Side-chain changes in a minibinder against serine acetyltransferase 5

The surface this binder covers on serine acetyltransferase 5, from flowering plants (Mesangiospermae), is mostly helical. It mixes alanines and aromatic rings with charged side chains, and includes a loop bearing adjacent prolines. Every structure and outcome here reflects a prediction model's view of the interface, not a lab result.

Target sequence: MPTGLPKANSSVAPDDQGWLWTQIKAEARRDAELEPALASYLYSTILSHSSLERSLSFHLGNKLCSSTLLSTLLYDLFLNAFSFDPSLCSAAVADLRAARERDPACVSYSHCLLNYKGFLACQAHRVAHLLWRQSRRPLALLIDVPPQTTAVGNPARLVGGKEKPSKHEDVPGESMDHTSFISEWSDYII

Starting binder, 66 residues: MSERGKELVEELIKLLREGDEGKRERIKELFREVIKNPEYFFYFLDLYDEYHLSGYELMKLFHEVN

Co-folded model of the target and the binder:
């Protein structure tokens, strides 16, 4: 029975979201135990949050922030969007499940949430799309970031097609990425 | 939004709905053009949602284009 219908929470909550969040936290806790050097990161990004929406908003905010665009502003922007339109988080859940089931690079739900650039790009663009439809175009453009503008955006081939570290990994030129802890997730993957 | 942008987006959506592997290079070419212009891209997302196209395919499109 591969479904996530454990006895207790079969259809009590949005069927996929609560179960998936529980899985993500279990994965992160296990990873933090196996690699203590990552515990602070996994705690701050996943384990300290009460919901998938909050964890994803925190993570997206940190991925997109800059010296002039604070992550706390972005966090609030994303969280408000997820709260306003619950279908955004439902779509994120569906994307995580699809990536986990179909993409060989997606080794776990938490890895996908933290590092899968297509997943993160989709969520950011869906929020930008919501803002655009609300006629909040300056905000929509603020977070409408093509994948290649983050260190994860583009050219795996810049590293010569290096297999694993550049397996859809995200290191653009080479980790001159100041956001590099993200693109160098392999540095601390278990 | 220009008529050209509308035509580009609608062709892209049509090809994605058809799912023809032989058109994949054309799909990527169109997607690269569509994402350069926010109005084209957001119209694309409107149609993408309307036709219930899969989020996984959208993730793949983002990975496949520079």
């Amino acid at each position: 029975m591969p479904t996530g219908l454990p006895k207790a929470n079969s259809s009590v909550a949005p069927d996929d979201q609560g179960w998936l969040w529980t899985q993500i936290k279990a994965e992160a806790r296990r990873d933090a135990e196996l690699e203590p050097a990552l515990a602070s990161y996994l705690y701050s990004t996943i384990l300290s949050h009460s919901s998938l929406e909050r964890s994803l908003s925190f993570h997206l905010g940190n991925k997109l922030c800059s010296s002039t665009l604070l992550s706390t502003l972005l966090y609030d922007l994303f969280l408000n969007a997820f709260s306003f339109d619950p279908s955004l988080c439902s779509a994120a859940v569906a994307d995580l499940r699809a990536a986990r089931e179909r993409d060989p690079a997606c080794v776990s739900y938490s890895h996908c949430l933290l590092n899968y650039k297509g997943f993160l790009a989709c969520q950011a663009h869906r929020v930008a799309h919501l803002l655009w439809r609300q006629s909040r175009r300056p905000l929509a453009l603020l977070i409408d970031v093509p994948p290649q503008t983050t260190a994860v955006g583009n050219p795996a081939r810049l590293v010569g097609g290096k297999e694993k570290p550049s397996k859809h990994e995200d290191v653009p030129g080479e980790s001159m990425d100041h956001t590099s802890f993200i693109s160098e997730w392999s540095d601390y993957i278990i | 939004m220009s008529e050209r942008g509308k035509e580009l987006v609608e062709e892209l959506i049509k090809l994605l709905r058809e799912g023809d592997e032989g058109k994949r290079e054309r799909i990527k070419e169109l997607f690269r053009e569509v994402i350069k212009n926010p109005e084209y891209f957001f119209y694309f997302l409107d149609l993408y949602d309307e036709y219930h196209l899969s989020g996984y395919e959208l993730m793949k499109l983002f990975h496949e284009v520079n």

At the start, the binder's third helix lies against target His125, His129 and Trp132, while its fifth covers the region around target Ala98, Phe119 and Cys122. This design is the current lead until a variant beats it.

Trial 1 combines Phe42Leu, Asp49Gly and Asn66Leu: a worse predicted binder. Binder Phe42 rests against target Ala128, His129, Trp132 and Asp144, whereas Asp49 and Asn66 only graze the surface. Leucine may cover that patch less well, and glycine may loosen the fourth helix. The variant cannot be placed reliably, so its contacts are unknown.

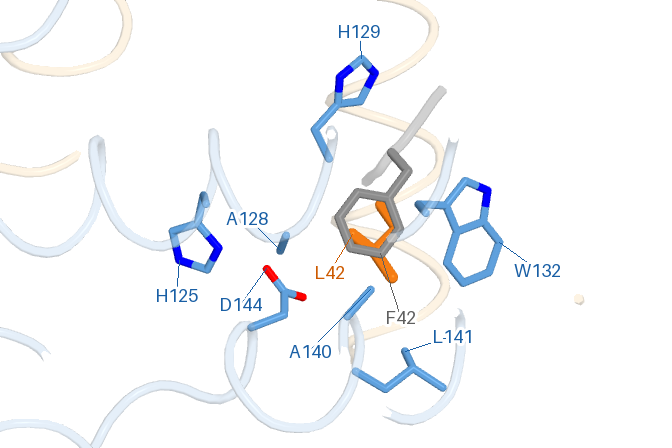
Phe42Leu near target His129, Trp132 and Asp144, with the old side chain gray, the new one orange and target residues blue. The close-ups each come from a single predicted structure, whose polar contacts are dashed; a bond that most other predictions lack is treated as absent in the text.

In trial 2, introducing Glu39Lys, Leu45Phe and Asp46Gly decreases predicted affinity. In the lead, Glu39 touches target Trp132, while Leu45 leans on target His129 and Asp46 hydrogen-bonds to it. Glycine has no side chain to make that bond, but with no dependable model of the new complex, the charge reversal and added bulk are suspects too.

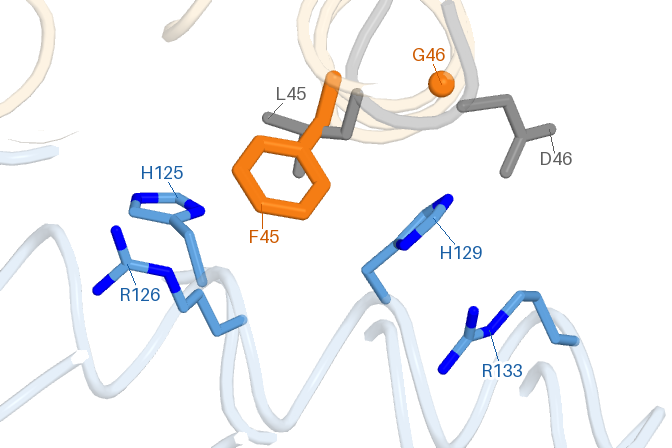
Leu45Phe and Asp46Gly beside target His125, Arg126, His129 and Arg133.

Once Phe42Trp is introduced in trial 3, the modelled interaction weakens. This change alone leaves the binder without a convincing placement. Tryptophan is still aromatic, so its larger ring may simply not fit where phenylalanine meets target His129 and Trp132.

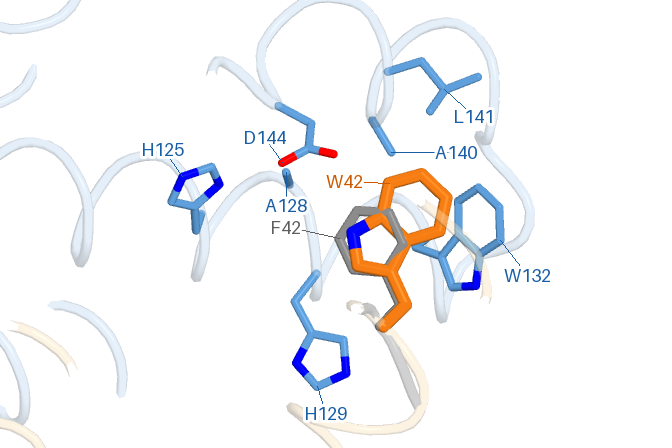
Phe42Trp, laid onto the earlier pose, near target Ala128, His129 and Trp132.

Trial 4's set of Asp46Tyr, Phe62Met and Asn66Ser is predicted to be unfavorable for binding. It removes the aspartate bonded to target His129 and the ring lying against target Ala121, Cys122, His125 and Pro147. Flexible methionine may be a poor substitute for that flat surface, though the new contacts are unresolved.

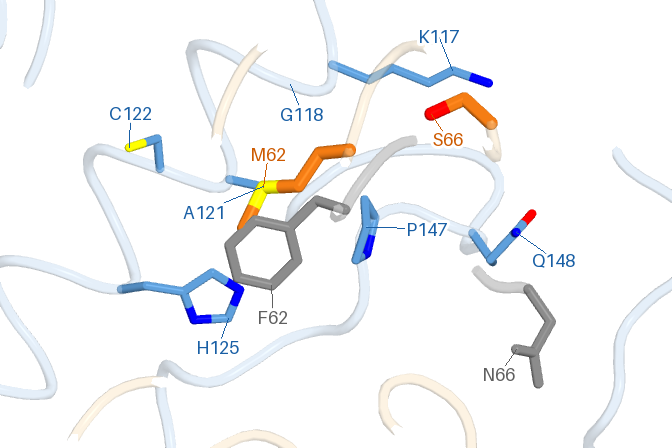
Phe62Met and Asn66Ser near target Cys122, His125, Pro147 and Gln148.

Trial 5 puts Leu45Ser, Asp46Tyr, Met59Thr and Phe62Leu in the binder: likely a poorer binder than the current lead, by prediction. Binder Met59 originally reaches across target Asp95, Ala99, Tyr116, Gly118 and Phe119. Shortening it along with Leu45 and Phe62 plausibly strips packing from both contact helices, and no clear binding mode emerges.

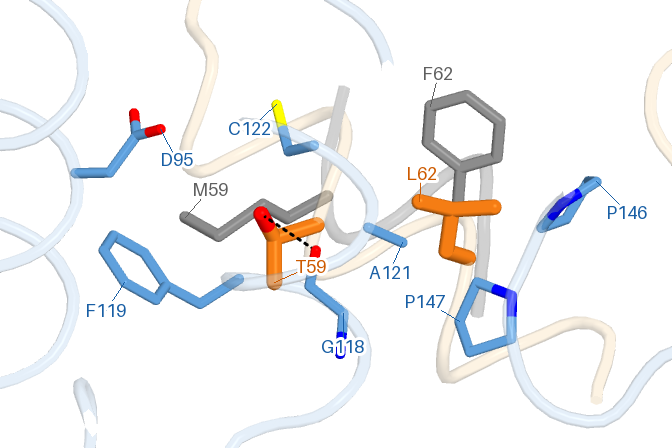
Met59Thr and Phe62Leu with target Asp95, Phe119, Cys122 and Pro147.

Trial 6 tries Glu39Ser, Phe42Ile, Tyr56Glu and Asn66Leu: a worse binder in the model. Binder Tyr56 lies on target Ala98 and Arg102. Glutamate could in principle pair with that arginine, but there is no trustworthy pose to show it, and losing the rings at 42 and 56 may cost more.

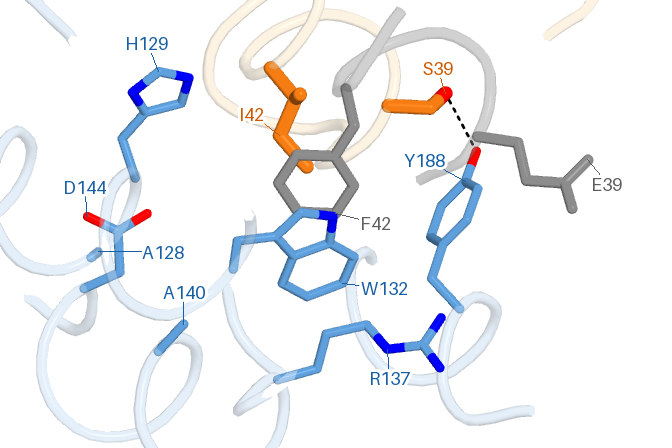
Phe42Ile and Glu39Ser near target His129, Trp132 and Arg137.

Introducing Phe42Thr, Tyr56Trp and His63Leu in trial 7 lowers computed affinity. Threonine offers much less surface to the target's Trp132 patch, tryptophan adds bulk by target Arg102, and leucine replaces a histidine touching target Tyr116. The resulting placement is uncertain, and the effects cannot be separated.

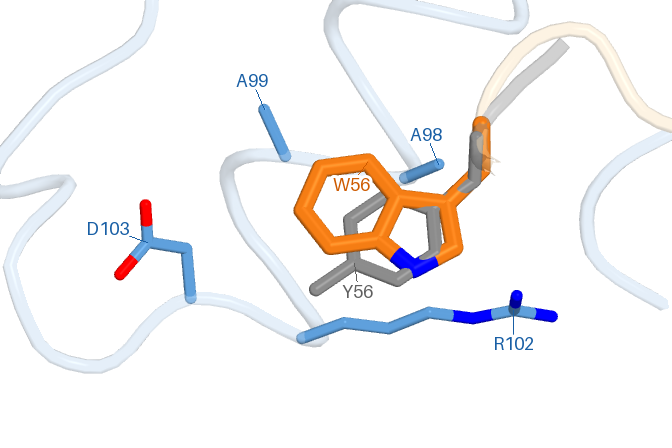
Tyr56Trp beside target Ala98, Ala99, Arg102 and Asp103.

With Leu45Tyr, Asp46Lys and Tyr56Leu in trial 8, the predicted interaction weakens. Both Leu45 and Asp46 face target His129, and lysine would bring a positive charge to a helix that already carries target Arg126 and Arg133. Repulsion is only a guess, since the variant finds no reliable position.

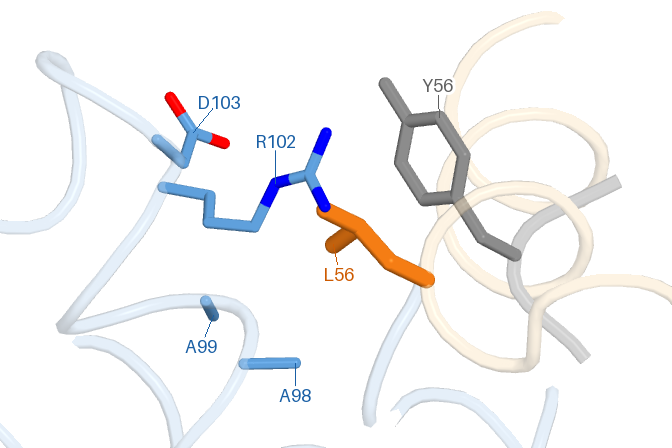
Tyr56Leu beside target Ala98, Ala99, Arg102 and Asp103.

In trial 9, Glu39Arg, Phe42Tyr, Leu45Lys and Met59Lys are together unfavorable for modelled binding. Charged lysines replace the nonpolar side chains against target His129 and Phe119, and the ring by target Trp132 gains a hydroxyl. Burying these polar groups could be costly, although the new geometry is undetermined.

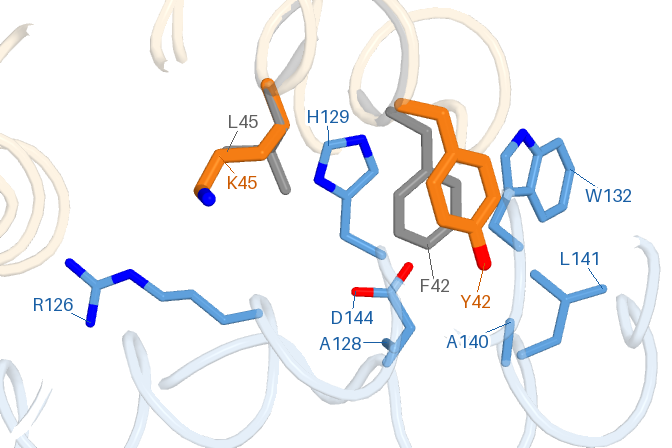
Phe42Tyr and Leu45Lys, laid onto the earlier pose, near target Arg126, His129 and Trp132.

Trial 10 brings Phe41Gln, Asp49Thr, Gly55Tyr and Met59His: expected to be a poorer binder than the current lead. Binder Phe41 contacts target His125, and Gly55 sits just off target Asp95, Cys122 and Arg126. Tyrosine may crowd that gap while the polar replacements at 41 and 59 erode packing, but no credible complex is available to check.

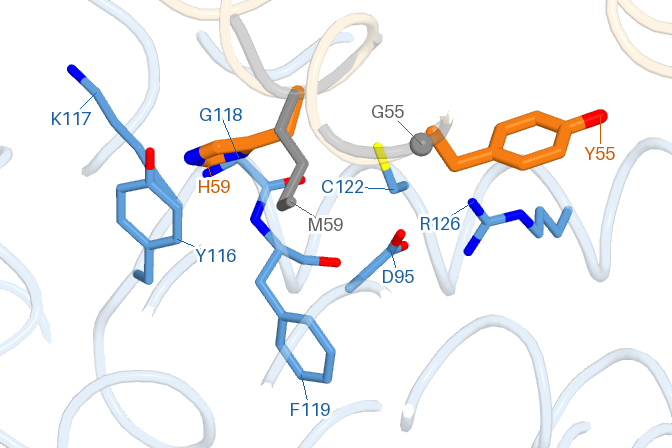
Met59His and Gly55Tyr, laid onto the earlier pose, with target Asp95, Phe119, Cys122 and Arg126.

Trial 11 is Tyr56Phe alone: essentially no change in predicted binding. The ring still meets target Ala98 and Arg102 and now also touches Ala99, suggesting that the hydroxyl contributes little. The lead keeps its tyrosine.

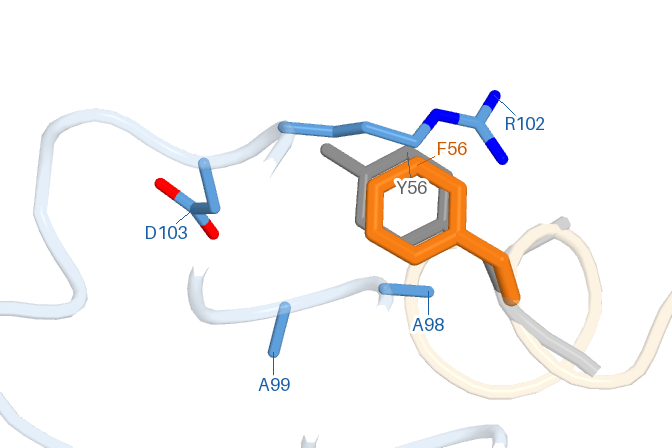
Tyr56Phe with target Ala98, Ala99, Arg102 and Asp103.

Introducing Phe41Trp in trial 12 reduces predicted affinity. Phenylalanine sits against target His125, and with tryptophan the binder no longer docks convincingly. As at position 42, the larger ring may be hard to accommodate.

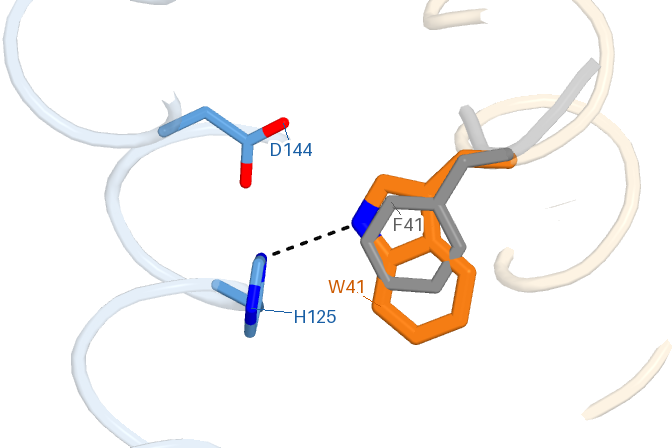
Phe41Trp near target His125 and Asp144.

Once Ile35Phe is introduced in trial 13, the modelled interaction strengthens greatly. Ile35, in the binder's second helix, has no consistent target contact. Phenylalanine reaches target His125, joining binder Phe41 and Phe62 around that histidine, and the pose shifts. The longer, flat side chain probably covers surface that isoleucine cannot reach. This variant becomes the current lead.

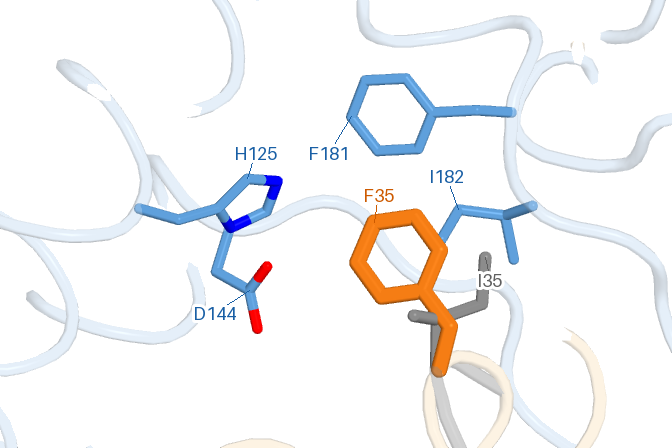
Ile35Phe, with the old binder laid onto the new pose, near target His125, Asp144, Phe181 and Ile182.

Tyr51Trp, in trial 14, is about neutral for predicted binding. The pose moves, but neither ring at this position in the fourth helix holds a contact with the target. The change is set aside.

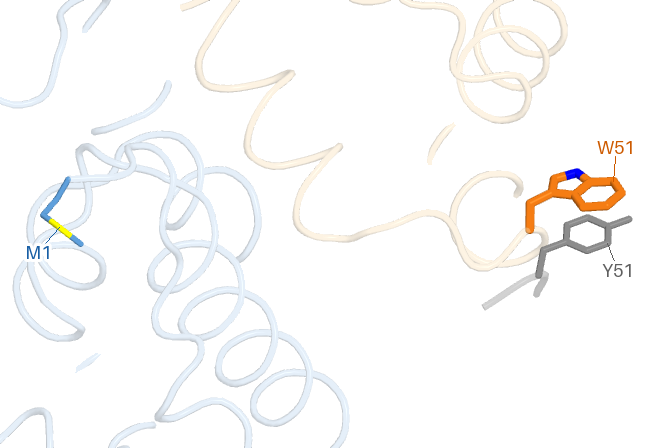
Tyr51Trp shown with target Met1.

Trial 15 puts Phe35Tyr, Phe41Tyr, Leu45Ile and Phe62Trp in the binder: predicted to be a far poorer binder than the current lead. Locally the contacts look attractive. Tyr35 hydrogen-bonds to target His125 and Tyr41 to target Asp144, Ile45 adds a contact with target His125, and Trp62 trades target Cys122 for the loop from Val145 to Pro147.

However, the binder shifts, its Phe42 loses target Asp144, and its His63 loses target Tyr116. The hydroxyls and extra bulk may displace a better overall fit, and new hydrogen bonds need not repay the cost of shedding water. No single change can be blamed, and none is kept.

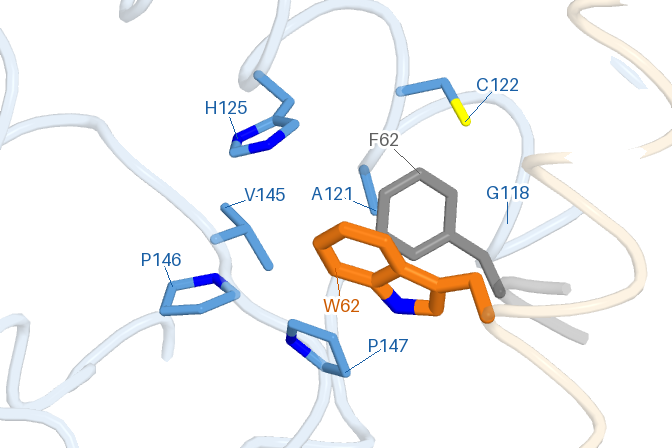
Phe62Trp near target Ala121, Cys122, His125, Val145, Pro146 and Pro147.

Trial 16 is His52Asp: no appreciable change in computed binding. Although the pose shifts, neither side chain engages the target steadily, so the added charge has no evident partner there. The lead stays as it is.

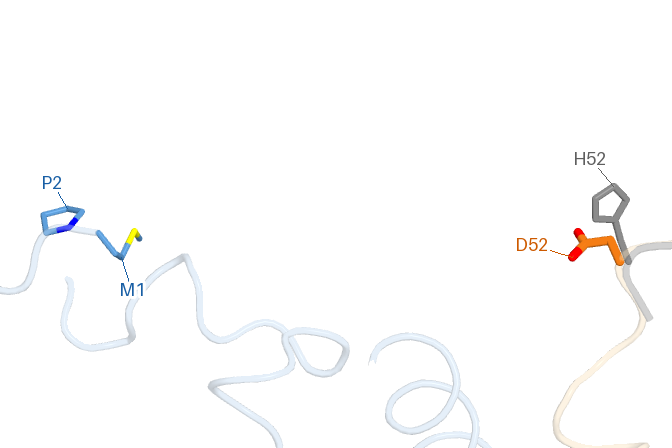
His52Asp shown with target Met1 and Pro2.

Introducing Leu47Glu, Tyr51Trp and Val65Leu in trial 17 increases predicted affinity. None of the old side chains has a steady target contact, and of the new ones only Leu65 brushes target Pro146 and Pro147. The pose adjusts, and binder Phe35 gains target Val145. These contacts do not fully explain the gain, and Tyr51Trp alone was neutral, so an indirect effect on how the helices sit is possible. All three changes are carried forward.

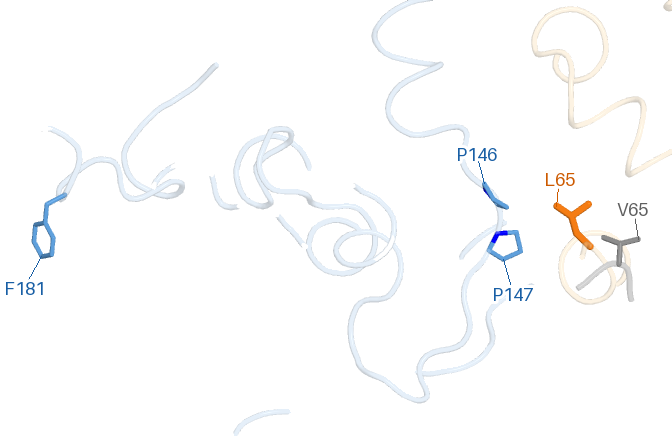
Val65Leu near target Pro146, Pro147 and Phe181.

Once His52Asp, Leu58Ile, Lys60Ile and His63Arg are introduced in trial 18, the predicted interaction strengthens. His63, which in the current lead touches target Lys117, gives way to an arginine that forms a salt bridge with target Asp103. The unchanged binder Glu57 gains another with target Arg102. Ile58 keeps leucine's contact with target Cys122, Asp52 just reaches target Ala91, and position 60 stays off the interface. Charge pairing is a plausible explanation, though no variant isolates it. All four changes are kept.

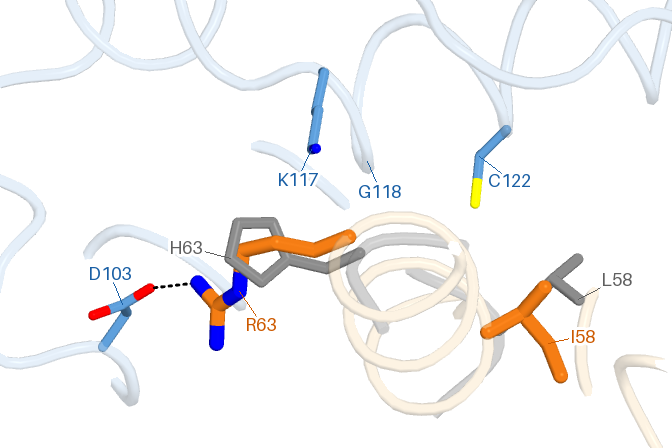
His63Arg and Leu58Ile with target Asp103, Lys117, Gly118 and Cys122.

The best design overall is the one from trial 18, predicted to bind far better than the start and with a confidently modelled interface. It carries Ile35Phe, Leu47Glu, Tyr51Trp, His52Asp, Leu58Ile, Lys60Ile, His63Arg and Val65Leu. In this complex, binder Trp51 does reach the target, lying against Cys122, His125 and Arg126 with a backbone hydrogen bond to that arginine. Binder Gly55 makes a backbone hydrogen bond to target Asp95.

Final sequence: MSERGKELVEELIKLLREGDEGKRERIKELFREVFKNPEYFFYFLDEYDEWDLSGYEIMILFRELN

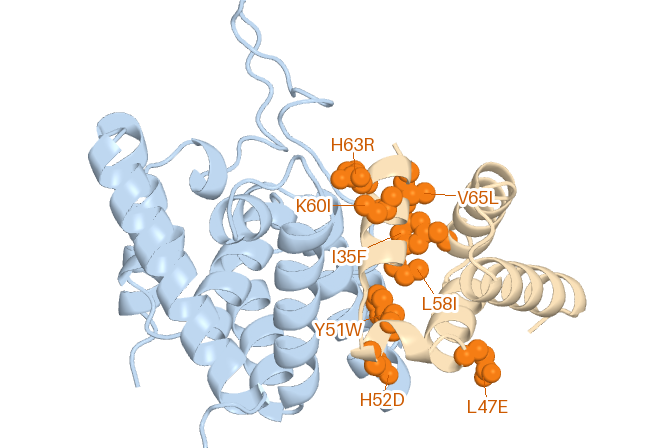
The whole final complex, with the target pale blue, the binder pale orange and side chains that differ from the start as orange spheres.

For this target, the predictions favor a nonpolar, aromatic center with polar pairing around it. Phenylalanines at binder positions 35, 41 and 62 surround target His125, with Phe35 the only gain traced to a single change, and Phe42 covers the patch by target Trp132. The favored design also keeps Leu45 and Asp46 against target His129, Met59 against target Phe119, an aliphatic residue at 58 and glycine at 55, although these were only changed in groups. Position 56 accepts tyrosine or phenylalanine, Trp51 makes contact only in the right surroundings, and Glu57 and Arg63 complement target Arg102 and Asp103.

The predictions argue against tryptophan at 41 or 42, and against combinations that shrink the central side chains, put charges on them or load the rings with hydroxyls and bulk, even when new hydrogen bonds appear.